# Shaping a minibinder against a nucleotidyl transferase domain

The target is a polymerase nucleotidyl transferase domain-containing protein from the TACK group.

Target sequence: MRDALKQFLNSVRKELGPGTRVYLFGSFARGDWLLDSDLDLIVVSSRFKDMPWHERYPLLRRMISPDIPTDILAYTPEEFEEVRRRSVIIMDAESYWVELTEEALT

Starting binder: RIDLRRYRLSPRKIRKLREYAERQAERGAEMHVYLYPDGDVAVQPDSVPPAPVDEGLRSLTLDPAGIRRFRAALAELQ

Backbone model:
């Protein structure tokens, strides 16, 4: 799992720029996952401006093995600030999410 | 009407799609689904507006009746 997340972080920053933010949330971030829990990721990048969501998802999804069940939420910084104010799911996740950085994954 | 057998849907993915469909149905909300040529299926997040898709990408905008049909199609895969 850690190696897959390292590879994902490296790939996403290479493709979308070093300012790209990645957060882990859901069961893996809380430490209470079940046998069939998904990997839940948020990706925030200004490069998604002018990119419809149906193009964002496959771009990101190909950076993780299809064998790892994964959900990905992809936002511009502006969209992300909006969901942080309005989405119960995101507001809840913010209390426990983990930002993925090179340091966090070492 | 919706044939999901041609898509790459693991039992886990089917469960997540069902749970999302149930939540949208309880909220009276629509559901926007993308059916990718490589067999993947994804759902538009509520906070990102949908956009027109190319001919090669099938998309579904599901009102409450459409959500019921989508849930039925998922149930047939289990």
């Amino acid at each position: 799992m850690r190696d897959a997340l390292k590879q994902f972080l490296n790939s996403v920053r290479k493709e979308l720029g070093p300012g790209t933010r990645v957060y882990l949330f859901g069961s893996f971030a809380r430490g209470d996952w079940l046998l069939d829990s998904d990997l839940d990721l948020i990706v925030v990048s200004s490069r998604f401006k002018d990119m419809p969501w149906h193009e964002r998802y496959p771009l990101l999804r190909r950076m993780i093995s299809p064998d790892i069940p994964t959900d990905i939420l992809a936002y511009t910084p502006e969209e992300f600030e909006e969901v942080r104010r309005r989405s119960v799911i995101i507001m809840d996740a913010e209390s426990y999410w983990v930002e993925l950085t090179e340091e966090a994954l070492t | 009407r919706i044939d999901l057998r041609r898509y790459r849907l693991s039992p886990r993915k089917i469960r997540k799609l069902r749970e999302y469909a149930e939540r949208q149905a309880e909220r009276g909300a629509e559901m926007h689904v993308y059916l990718y040529p490589d067999g993947d299926v994804a759902v538009q997040p509520d906070s990102v507006p949908p956009a027109p898709v190319d001919e090669g990408l099938r998309s579904l905008t599901l009102d409450p009746a459409g959500i019921r049909r989508f849930r039925a199609a998922l149930a047939e895969l289990q």

Every structure and binding outcome here is predicted by computer rather than measured.

## 1. S47G

What would you expect S47G to do to binding? Probably weaken it greatly. In the starting binder, our first template, loop residue S47 rests against the target's V83. Glycine removes that side chain and may loosen the loop, and no reliable complex emerges.

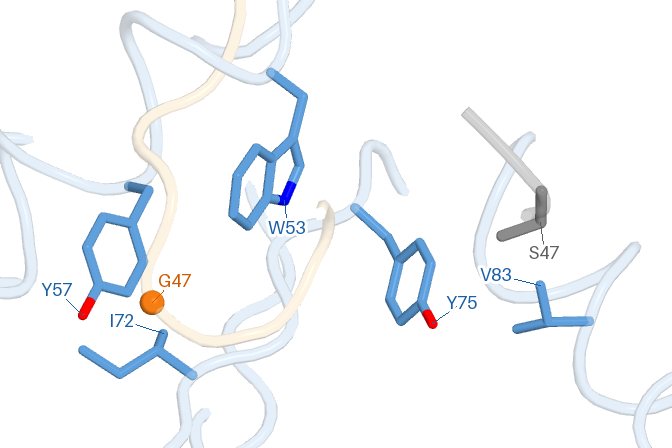
S47G overlaid on the template's pose, with the old side chain gray, the new residue orange and target residues, including V83, blue. In every panel, a dashed line is a polar contact in that particular model; a bond that most other predictions lack is treated as absent in the text.

## 2. R15K

Does R15K weaken or strengthen binding? Neither: the prediction holds about steady, and the template stays. Neither arginine nor lysine makes lasting contact with the target from this spot on the first helix.

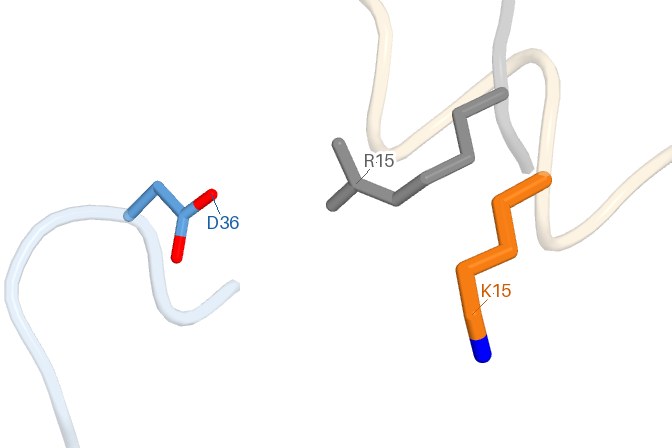
R15K near target D36.

## 3. K16A

How does K16A alter recognition of the target? Predicted recognition worsens. From the first helix, K16 forms salt bridges with target D38, D40 and D71. Alanine offers this acidic cluster neither charge nor reach, which may explain why the binder's placement becomes uncertain.

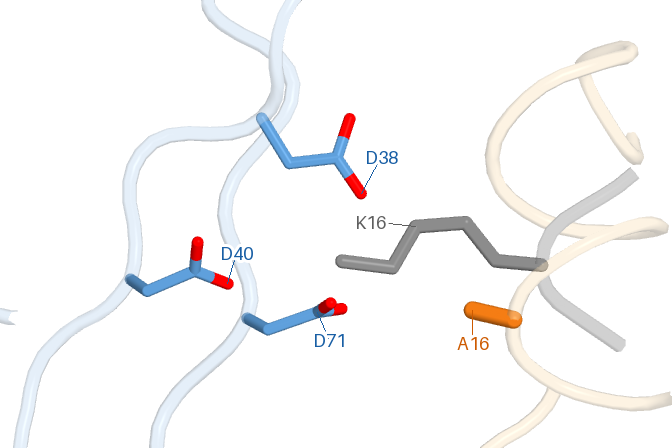
K16A with target D38, D40 and D71.

## 4. A51Y

Would A51Y compromise the binder's hold? Yes, the modelled hold weakens. Loop residue A51 only grazes target P52 and H54. Tyrosine may be too bulky here, though there is no dependable pose to confirm it.

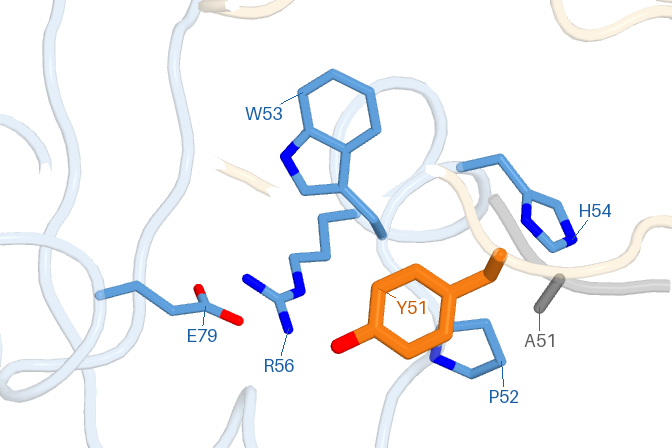
A51Y near target P52, W53 and H54.

## 5. R12H/K16H/R23W/P52H

Does R12H/K16H/R23W/P52H favour or disfavour binding? It disfavours predicted binding and leaves the pose unresolved. The binder's R23 and P52 only brush the target, but R12 pairs with target D38, and K16 with the whole acidic cluster. Mostly neutral histidines probably replace those charges poorly, although no change is tested alone.

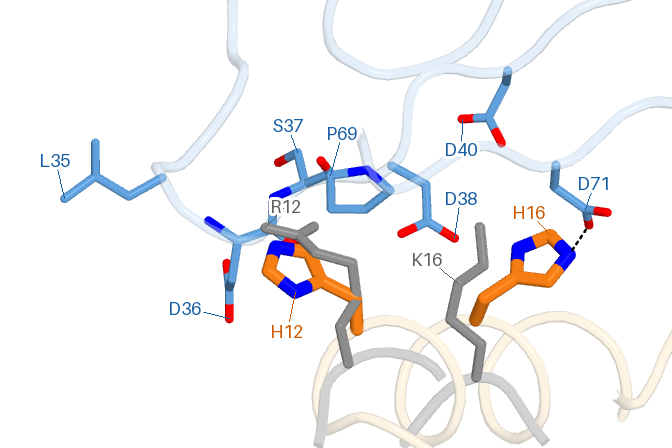
R12H and K16H with target D36, D38, D40 and D71.

## 6. Y20W

What should Y20W do to binding, if anything? It is predicted to strengthen it, and this design becomes the template. Y20, on the first helix, has no steady partner, whereas tryptophan reaches target F25, L73 and I89. Its larger ring plausibly covers this hydrophobic patch better.

The pose also shifts. The binder's R27 meets target V88, its Q44 hydrogen-bonds to target W53 and Y75, and its P45 leaves W53.

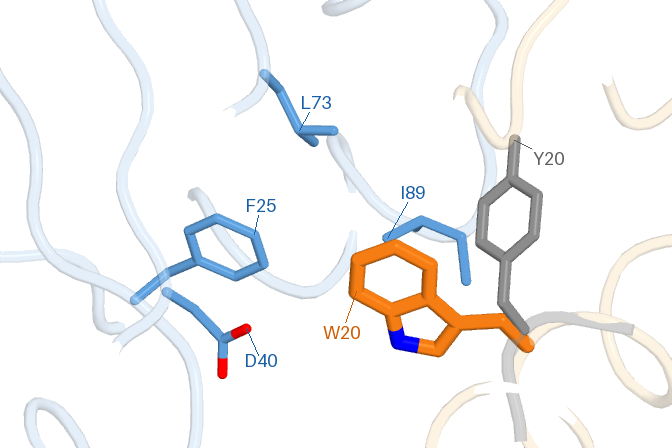
Y20W with target F25, L73 and I89, the old binder overlaid on the new pose.

## 7. A42P

Does A42P weaken or strengthen binding? It sharply weakens predicted binding, leaving no convincing pose. A42, in the second strand, lies against target W53 and Y57. Proline lacks a backbone amide hydrogen and likely distorts the strand facing those rings.

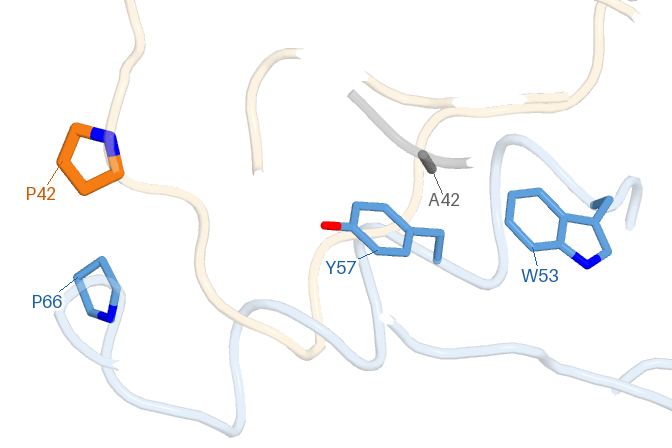
A42P overlaid on the template's pose, near target W53 and Y57.

## 8. W20L/Y36Q/P52T/V53Y

How does W20L/Y36Q/P52T/V53Y affect recognition? Modelled recognition becomes far worse, with no trustworthy pose. The binder's P52 and V53 hardly engage the target. However, W20 covers the hydrophobic patch, while Y36 lies against target Y57 and P58 and hydrogen-bonds to the backbone of target H54. Losing both aromatics is a plausible cause, though the changes cannot be separated.

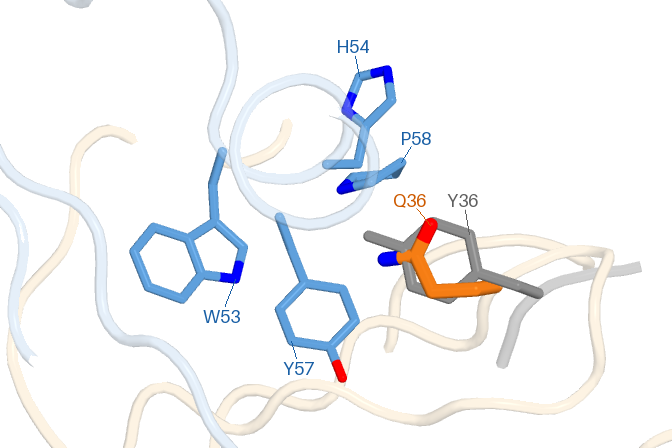
Y36Q with target H54, Y57 and P58.

## 9. P45F

Is P45F likely to compromise the hold? No, the predicted hold tightens, making this the template. Loop residue P45 touches target L73 and I89. Phenylalanine keeps both and adds S87 and I90, probably filling out the patch beside the binder's W20.

Elsewhere, binder R12 and K13 gain salt bridges to target D36 and D38 respectively, and binder Q24 hydrogen-bonds to target S87. R12 loses its bond to the D36 backbone.

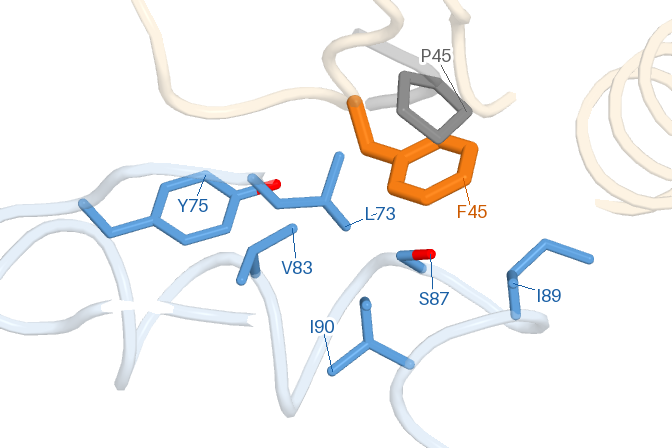
P45F with target L73, S87, I89 and I90.

## 10. R12Q/Y34M/D46I/D54P

Is binding favoured or disfavoured by R12Q/Y34M/D46I/D54P? The prediction favours it, and all four changes enter the template. Two loop aspartates that only skimmed the target give way to nonpolar residues: I46 nestles against target W53, Y75, E79 and V83, and P54 against target H54. Binder M34 keeps tyrosine's contact with W53 and adds H54. Binder Q12 stays against target L34, D36 and S37 but loses the salt bridge.

Better nonpolar packing may explain the gain, but no single change can take the credit.

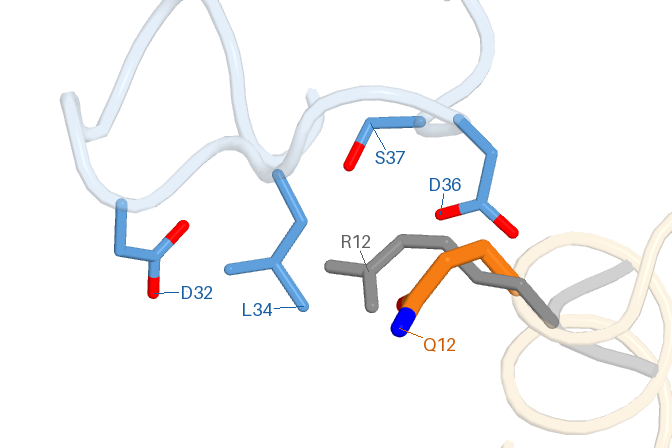
R12Q with target L34, D36 and S37.

## 11. K16R/Q24A/Q44V/V53D

What would you expect from K16R/Q24A/Q44V/V53D? Much weaker binding is predicted. Binder R16 keeps the salt bridges, but A24 loses the hydrogen bond to target S87, V44 loses the one to target Y75, and D53 lets go of target H54. These losses may add up.

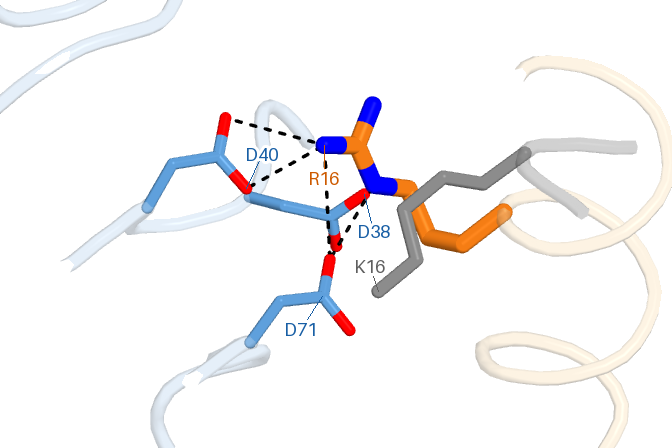
K16R with target D38, D40 and D71, the old binder overlaid on the new pose.

## 12. E19R

Does E19R strengthen or weaken binding? Neither: computed binding is about level, so the template stands. This helix position has no stable target contact before or after, which probably explains why reversing its charge matters little.

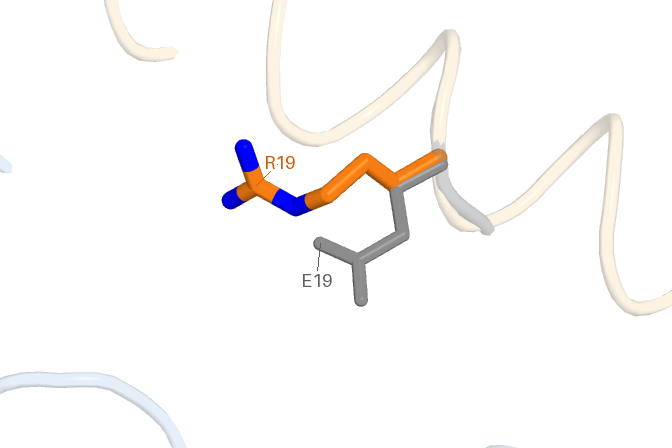
E19R, with no target residue close enough to draw.

## 13. Q12R/Y36F/D40E/F45P

How does Q12R/Y36F/D40E/F45P alter recognition? Predicted recognition worsens greatly. Binder R12 regains its salt bridge to target D36, and E40 preserves a hydrogen bond to target Y57. But F36 lacks the hydroxyl that bonded to the target's H54 backbone, P45 gives up the aromatic ring, and neighbouring I46 slips off target Y75 and E79. Design 9 suggests that F45P contributes, though its share is unknown.

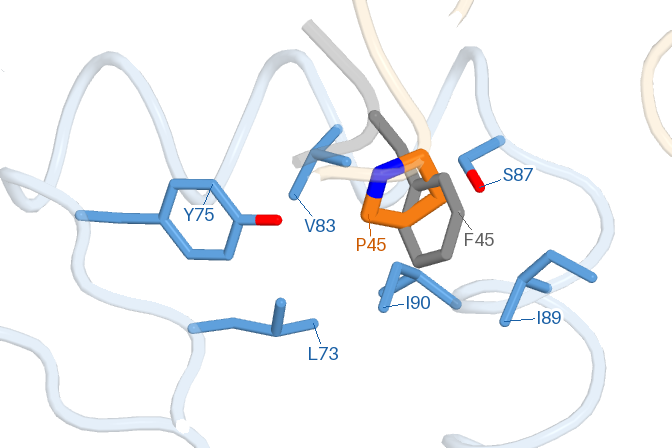
F45P with target L73, S87, I89 and I90.

## 14. M34T

Would M34T loosen the hold? Probably not: the modelled hold stays much the same, and the template keeps methionine. This first-strand position trades packing against target W53 and H54 for a hydrogen bond to W53, apparently an even exchange.

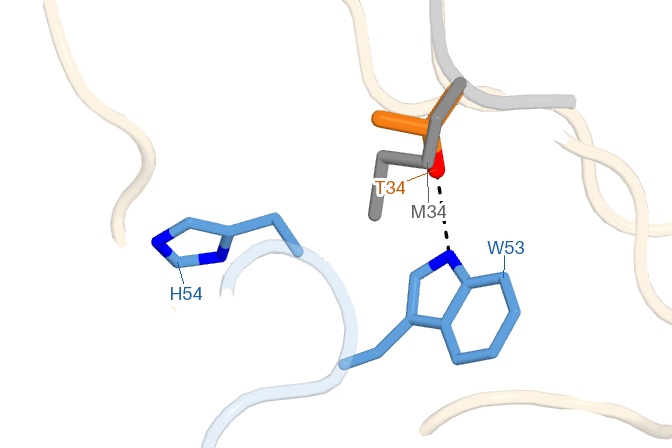
M34T with target W53 and H54.

## 15. K16R

Does K16R alone favour or disfavour binding? It disfavours predicted binding, even though arginine still pairs with target D38, D40 and D71. Elsewhere, binder Q12 loses target L34 and binder F45 loses target S87. The bulkier group may nudge the binder out of place, suggesting that fit matters here as well as charge.

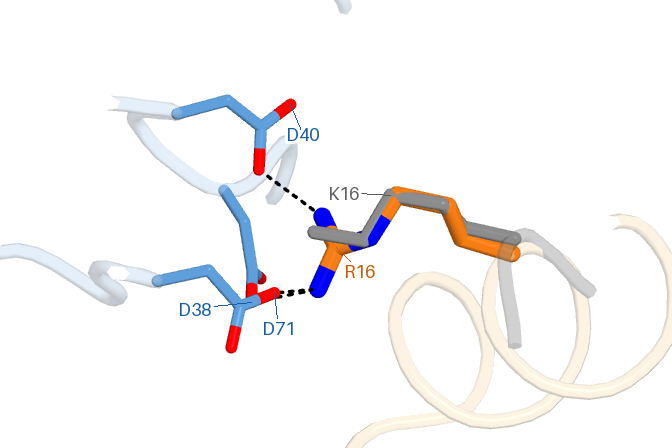
K16R beside target D38, D40 and D71.

## 16. D40Y

What might the binder change D40Y do to binding? It is expected to weaken it. The second-strand aspartate hydrogen-bonds to target Y57. Tyrosine still touches that ring but bonds instead to target D71 and the I72 backbone. Meanwhile, binder R23, Q24 and A42 lose interactions with target I89, S87 and Y57 respectively. Accommodating the ring seems to cost more than the new bonds return.

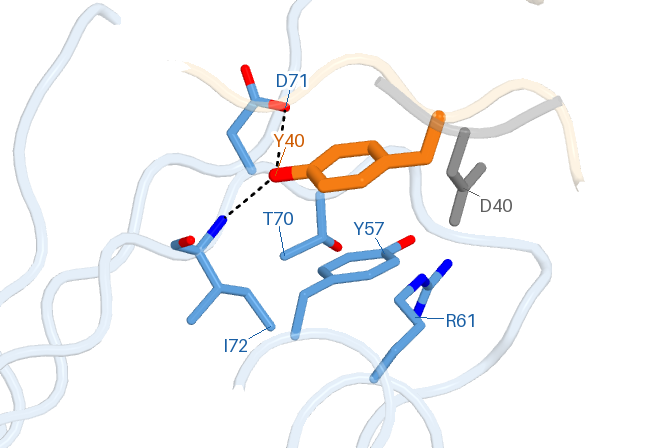
D40Y with target Y57, D71 and I72.

## 17. P11H

Does P11H weaken or strengthen binding? Neither: the prediction scarcely moves, and the change is not kept. Both residues merely skim target D36 from the first helix, so little appears to be at stake.

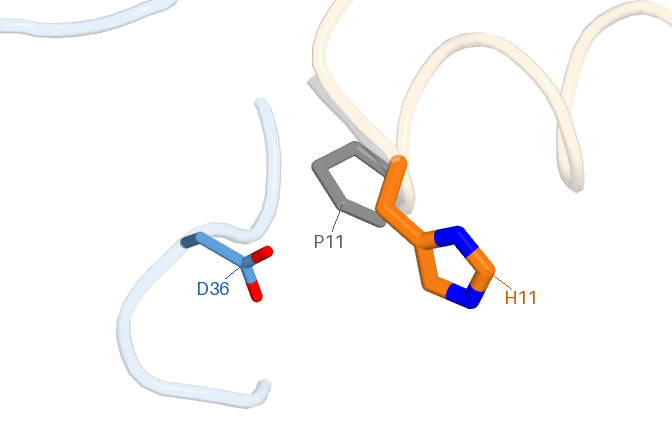
P11H near target D36.

## What this target wants

Design 10 is the best overall, with far better predicted binding than the start and a confidently modelled interface. It carries R12Q/Y20W/Y34M/P45F/D46I/D54P.

Final binder: RIDLRRYRLSPQKIRKLREWAERQAERGAEMHVMLYPDGDVAVQFISVPPAPVPEGLRSLTLDPAGIRRFRAALAELQ

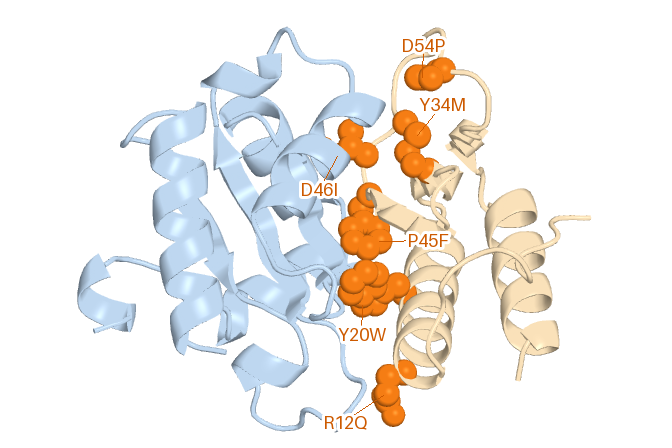
The final complex, with the target pale blue, the binder pale orange and side chains that differ from the start as orange spheres.

The predictions most clearly favour large aromatics on the target's hydrophobic patch around F25, L73, I89 and I90: tryptophan at binder position 20 and phenylalanine at 45. Opposite the target's acidic D38, D40 and D71, they prefer lysine at 16 to either alanine or arginine.

Along the target's W53, H54 and Y57, they favour keeping the binder's small A42 and hydrogen-bonding D40, while position 34 accepts methionine or threonine. Grouped changes give less direct support for nonpolar I46, V53 and P54 in the binder's loop, and for hydrogen bonds from its Q24, Y36 and Q44.

The predictions argue against proline at binder position 42, glycine at 47, and tyrosine at 40 or 51. The changes tried at 11, 15 and 19, which hardly meet the target, make little difference.